Nanobody substitutions against a DUF695 domain

The target is a DUF695 domain-containing protein from Atheliaceae.

Target sequence, possibly one domain of the full protein: MSFDPLPEHLMPVPGTRILPPVLHYGYAVPLDRIMSLDVLRPTPKRASPSTFLIARTVRQASEWLQENVFKARVVTATVMDDQAKFVFSLYTNYTAEERNGRADVCAVEEKVRDWLSTEGVDMEAKWYVDGDDWYWRWATASR

Starting nanobody, numbered sequentially rather than by an antibody scheme: DVQLVESGGGLVQPGGSLRLSCAASESYLEFMTIAWYRQGPGEQRELVAVIKTNGKTEYADSVKGRFTISRDNAKNMVYLLMSNLRPEDTAVYYCNRGLGEPWGQGTQVTVSS

All structures and outcomes described here are computed predictions, and none comes from an experiment.

The first candidate makes the substitutions T33P and T53A, in CDR1 and CDR2, and G98L in CDR3. It is predicted to bind much worse than its parent, the starting design. In the parent, both threonines hydrogen-bond to the target's D132, and G98 only grazes target M80 and W134. Proline and alanine lack the hydroxyl that suits an aspartate, and leucine may crowd the glycine's space. These are only inferences, since the candidate has no reliable modelled placement to inspect. The parent stays.

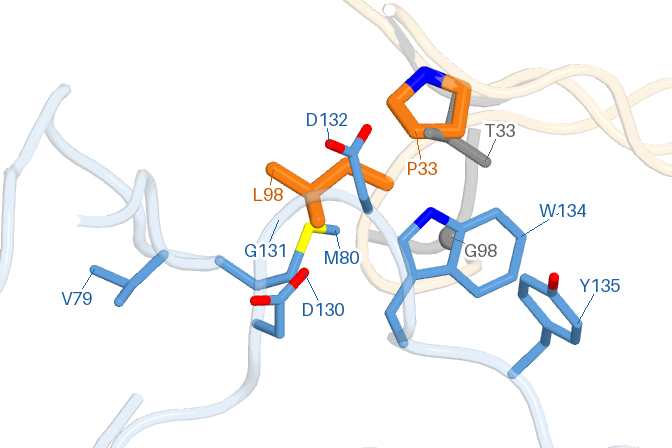
T33P and G98L overlaid on the parent's pose near target M80, D132 and W134, with old side chains gray, new ones orange and target residues blue. These views use one predicted model apiece and draw its polar contacts as dashes; the discussion ignores those that don't recur across predictions.

Next come F31I in CDR1 and L99F in CDR3, and this candidate is predicted to bind better. The nanobody settles in a different position. The binder's L99 had no lasting contact, whereas F99 lies against the target's M1, F3, L10, P21, V129 and W134, a nonpolar group well suited to a broad aromatic ring. Binder residue 31 trades target T51 and F52 for the helical I54, and binder T33 gains a backbone hydrogen bond to target G131. The ring is the most visible gain, though the substitutions are not tested separately. Both are carried into the new parent.

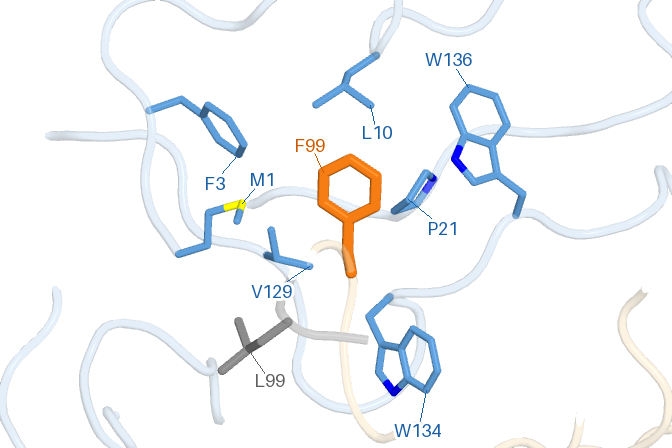
L99F among target M1, F3, L10, P21, V129 and W134, with the parent overlaid on the candidate's pose.

With R97Y and G98S, both in CDR3, the nanobody is predicted to bind better than that parent. The binder's Y97 keeps the arginine's backbone hydrogen bond to target W134 and adds packing on M80, whose sulfur-containing side chain is a good partner for a ring. S98, like the glycine, makes only glancing contact. Elsewhere, binder Y28 reaches target A84 and binder F99 reaches W136, although the bond to target G131 is lost. The added nonpolar packing plausibly outweighs that loss, and this candidate becomes the parent.

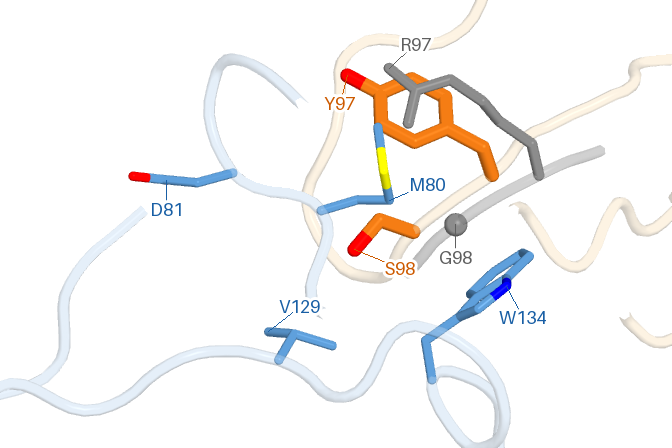
R97Y and G98S beside target M80, D81, V129 and W134.

Combining K52R in CDR2 with Y97R and S98P gives a candidate predicted to bind far worse. The binder's R52 keeps the salt bridge to target D133 and even adds a hydrogen bond to Y135, so the trouble is easier to see in CDR3. Binder P98 presses on target M80, G131 and W134, while R97 loses the backbone bond to W134 and F99 loses target L10 and P21. The framework's Y37 also leaves target W134. A rigid proline may be bending the loop away from its best fit. None of these substitutions is kept.

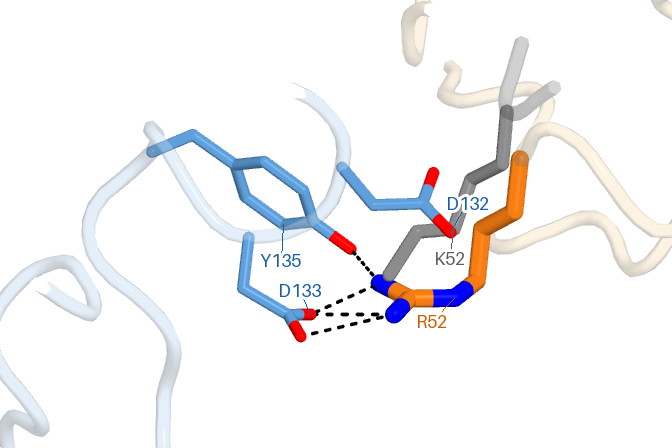
K52R beside target D132, D133 and Y135.

The following candidate alters CDR1 with I31V, T33R and A35G. It is predicted to bind much worse, and no dependable pose emerges. In the parent, binder I31 rests on target I54, T33 hydrogen-bonds to D132, and both T33 and A35 lie against target W134. Arginine might seem a natural match for an aspartate, but it may be too long for this spot, and valine and glycine each remove nonpolar surface. The causes cannot be separated, and the parent is unchanged.

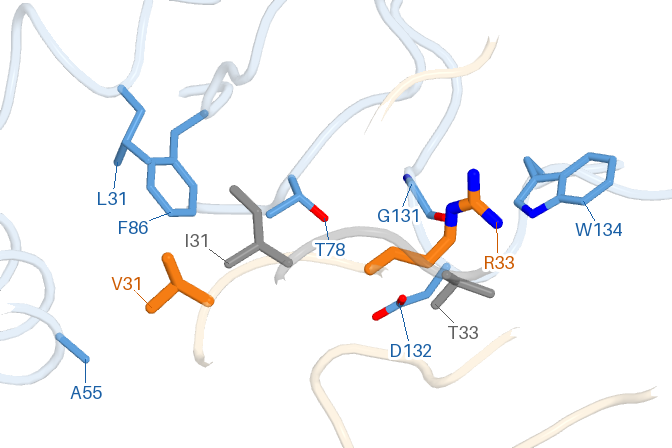
T33R and I31V with target L31, A55, T78, G131, D132 and W134.

I31T with S98Y is predicted to bind far worse than the parent. The pose moves, and the binder's smaller, more polar T31 meets target T51 instead of I54. Binder Y98 does reach target M1 and M80, but CDR1 pays a price: Y28 loses target D32 and A84, and M32 loses target M80. A large side chain can make contacts of its own while displacing its neighbours, which may be happening here. The pair is dropped.

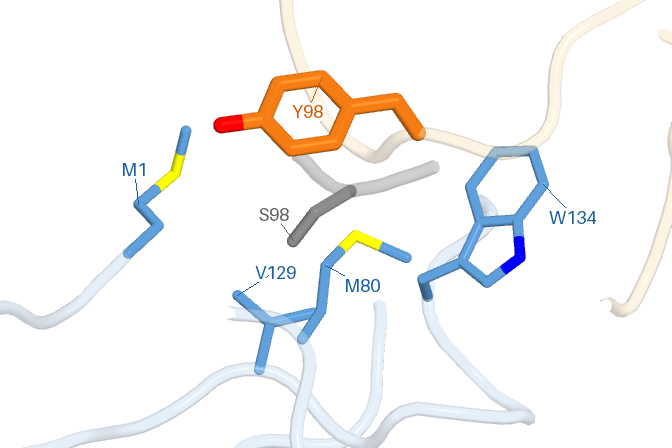
S98Y near target M1, M80, V129 and W134.

Y97R and S98P now appear without K52R, and the candidate is predicted to bind worse than the parent. The binder's R97 only brushes target M80 and W134, while P98 again lies on M80, G131 and W134. Binder M32 gains target T78, A84 and G131, but F99 loses L10, P21 and W134, probably the costlier change. The drop is smaller than when K52R is included, which suggests that the arginine does harm despite its extra hydrogen bond, for reasons the contacts leave unclear. The parent stands.

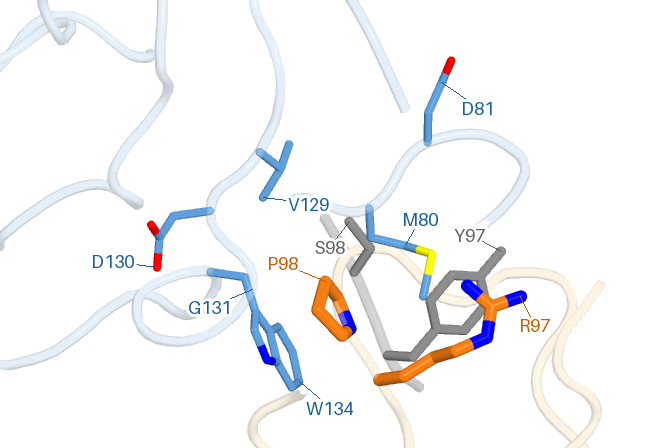
S98P and Y97R beside target M80, V129, G131 and W134.

A candidate carrying I31F, M32S and Y97R is predicted to bind worse. The binder's F31 still reaches target I54 and adds T51, but the short S32 and the charged R97 both give up packing on target M80. Binder Y28 also loses target D32 and A84, and F99 loses W136. Withdrawing cover from M80 on both loops is a plausible cause, and the substitutions are set aside.

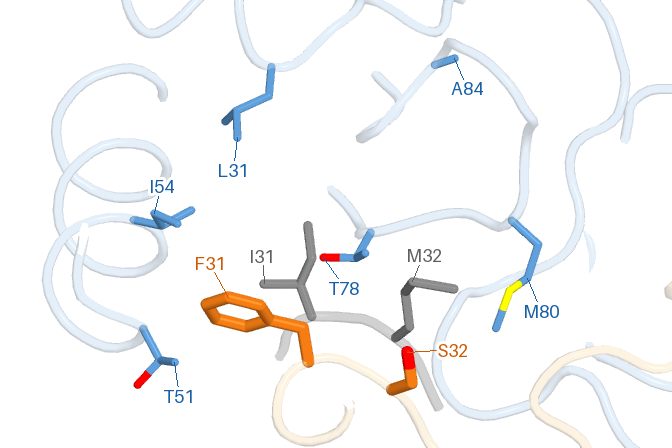
I31F and M32S with target L31, T51, I54, T78, M80 and A84.

When Y28V in CDR1 is paired with Y97D, the nanobody is predicted to bind much worse. The binder's Y28 lay on target L31, I54 and A84 and hydrogen-bonded to D32, whereas V28 holds no stable contact. Binder D97 brings a negative charge to nonpolar M80 and W134 on the target, and hardly engages either. The whole nanobody shifts, with M32 leaving target M80 and both Y37 and the T33 backbone losing target W134. The parent is retained.

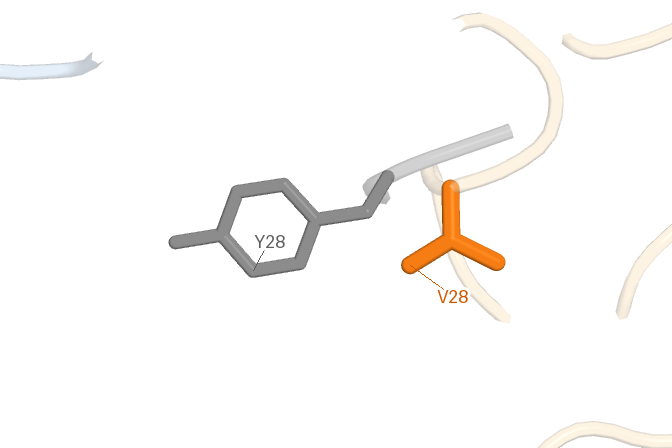
Y28V, with the parent overlaid on the candidate's pose and no target residue close enough to be drawn.

The next candidate has Y28I and M32T in CDR1 and G100L in CDR3. It is predicted to bind better. The binder's I28 gives up the tyrosine's contacts and lies on target M80, so that ring is evidently dispensable in this setting. Binder T32 also covers M80 and adds a hydrogen bond to the backbone of target G131. Where glycine only skimmed target M1, L100 packs against M1, F3 and V129.

Around these positions, binder E30 bonds to the backbone of target I54, I31 reaches A84, and T33 regains its backbone bond to G131. Binder F99 lets go of target F3, and T33 no longer packs on W134. Wider nonpolar coverage and new backbone bonds probably both contribute. All three substitutions pass into the new parent.

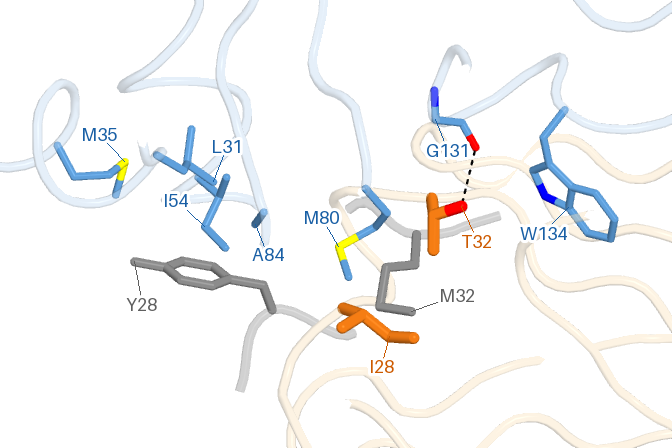
Y28I and M32T with target L31, I54, M80, A84, G131 and W134.

E30L, T53N and F99A, one in each CDR, yield a design predicted to bind far worse. The binder's E30 lay on target F52 and I54 and hydrogen-bonded to the backbone of I54 and A55, but L30 cannot make such side-chain bonds and touches only T51. Binder A99 keeps target W134 and loses L10, P21, V129 and W136. Since N53 preserves the threonine's contacts with target D132, the other two substitutions are the likelier causes. None is adopted.

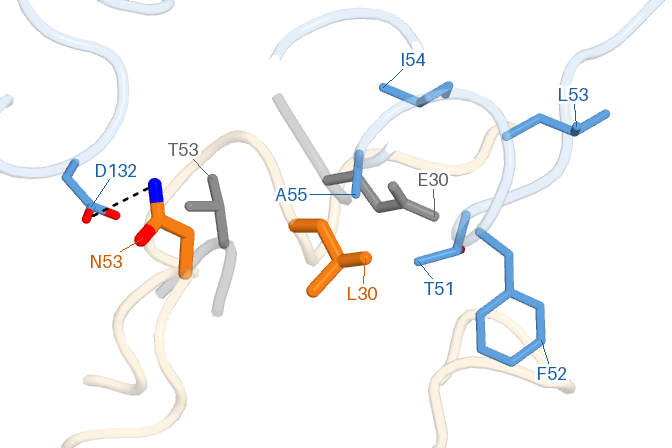
E30L and T53N with target T51, F52, I54, A55 and D132.

With K52L and Y97F, the candidate is predicted to bind much worse. The binder's uncharged L52 forfeits the salt bridge to target D133 and makes only faint contact with D132 and Y135. Binder F97 keeps the tyrosine's packing on target M80 and its backbone bond to W134. That points to the lost charge pair, although a role for the tyrosine hydroxyl cannot be excluded. The parent stays in place.

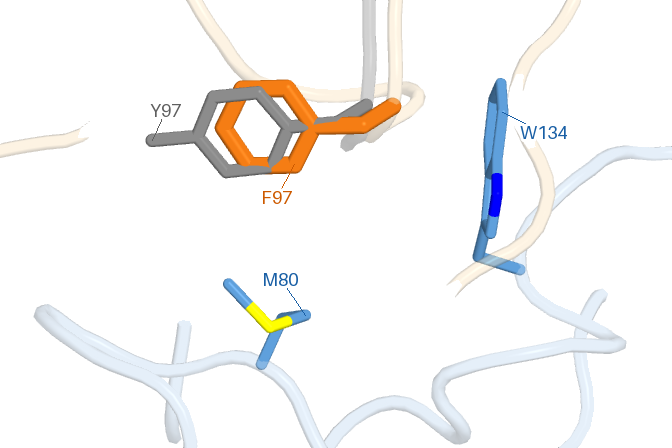
Y97F beside target M80 and W134.

Pairing Y97F with S98L produces a candidate predicted to bind far worse. The binder's L98 packs on target M80, V129 and W134, which looks attractive on its own. However, F97 loses the backbone bond to target W134, F99 loses L10 and W136, and E30 loses its bond to I54. Because F97 kept that backbone bond when its neighbour was serine, the bulkier leucine is the likelier source of disruption. Neither substitution is carried forward.

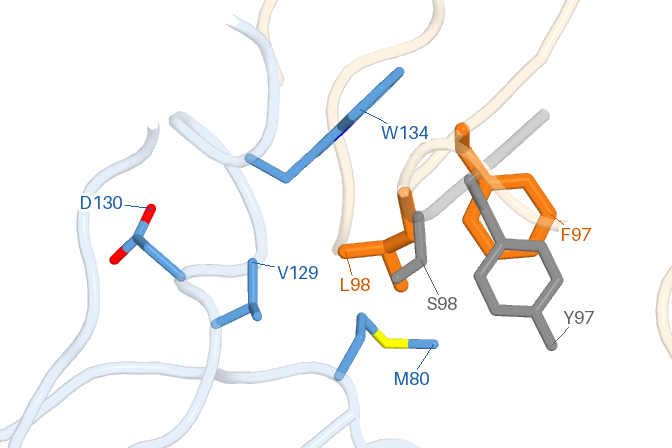
Y97F and S98L beside target M80, V129, D130 and W134.

E58P in CDR2, together with F99I, is predicted to bind much worse. The binder's P58 cannot replace the glutamate's hydrogen bond to target Y135, and I99, like the alanine before it, retains only target W134. The pose shifts, pulling binder E30 off target I54 and binder I31 off target L31. Being hydrophobic seems insufficient at binder position 99, where the reach of a ring appears to matter. The parent is kept.

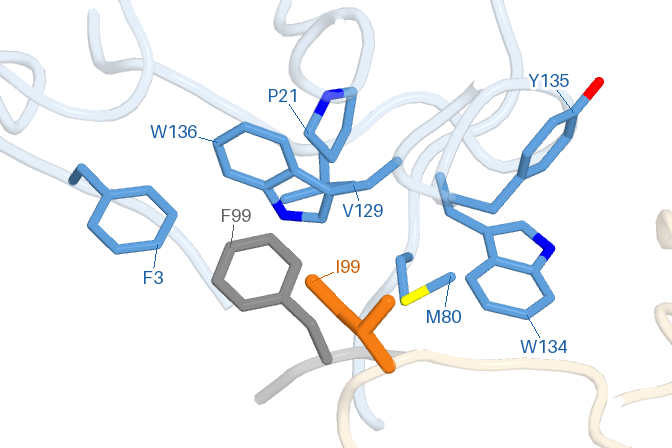
F99I among target F3, P21, V129, W134 and W136.

The candidate with I31M and S98Y is predicted to bind far worse. The binder's I31 sat against target L31, I54 and A84, with a backbone bond to T78, whereas the flexible M31 only brushes T51. Binder Y98 lies on target M80, while E30 loses target I54 and T32 loses its packing on G131. As in the earlier S98Y candidate, CDR1 comes loose, but binder position 31 changes both times, so the blame cannot be divided. These substitutions are dropped.

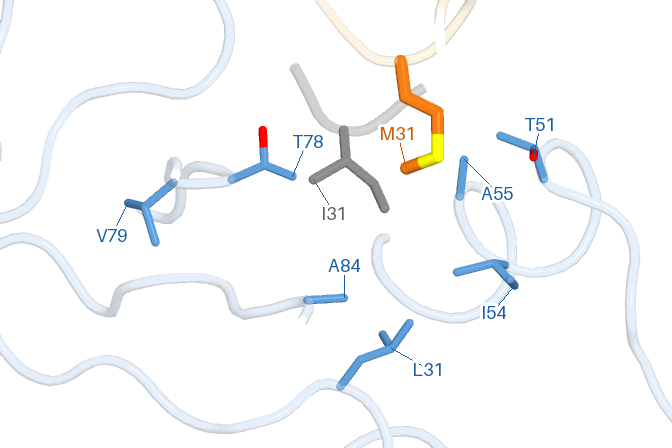
I31M with target L31, T51, I54, T78 and A84.

The best design overall is therefore the standing parent, which carries Y28I, F31I, M32T, R97Y, G98S, L99F and G100L. It is predicted to bind far better than the starting nanobody, and its interface is modelled with confidence.

Final sequence: DVQLVESGGGLVQPGGSLRLSCAASESILEITTIAWYRQGPGEQRELVAVIKTNGKTEYADSVKGRFTISRDNAKNMVYLLMSNLRPEDTAVYYCNYSFLEPWGQGTQVTVSS

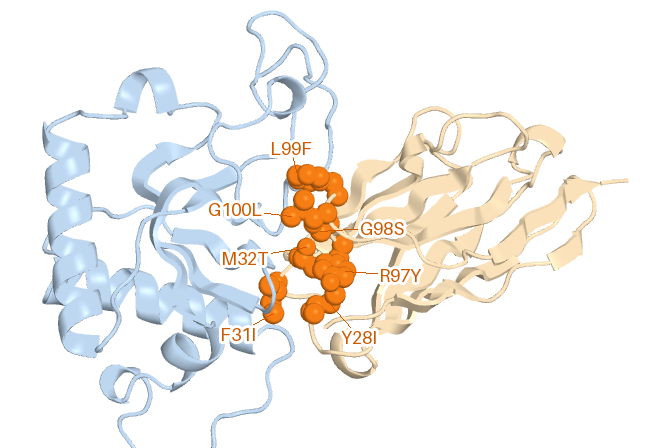
The final complex, with the target pale blue, the binder pale orange and side chains that differ from the start as orange spheres.

The predictions favor a binder that grips the target's loop from G131 to W136 with polar contacts. Binder T32 and T33 bond to target G131, T33 and T53 to D132, K52 to D133 and E58 to Y135. Binder A35 and Y37 lie against target W134, and L47 and V50 against Y135. Small hydroxyl-bearing residues suit positions 32 and 33, and lysine is preferred at 52.

They also favor nonpolar cover around that loop. An aromatic ring at binder position 99 spans target L10, P21, V129, W134 and W136, and leucine at 100 covers M1, F3 and V129. Target M80 takes the binder's Y97, I28 and T32. Isoleucine at binder position 31 fits against target L31, I54 and A84, while glutamate at 30 bonds to the helix backbone at I54 and A55.

The predictions disfavor bulk or proline at binder position 98, a smaller side chain at 99, a charge at 97, and removal of the polar partners for target D132, D133 and Y135. These preferences are inferred mostly from combined substitutions. Across them, a new contact tends to be favored when it leaves the packing of F99 and the seating of CDR1 largely intact.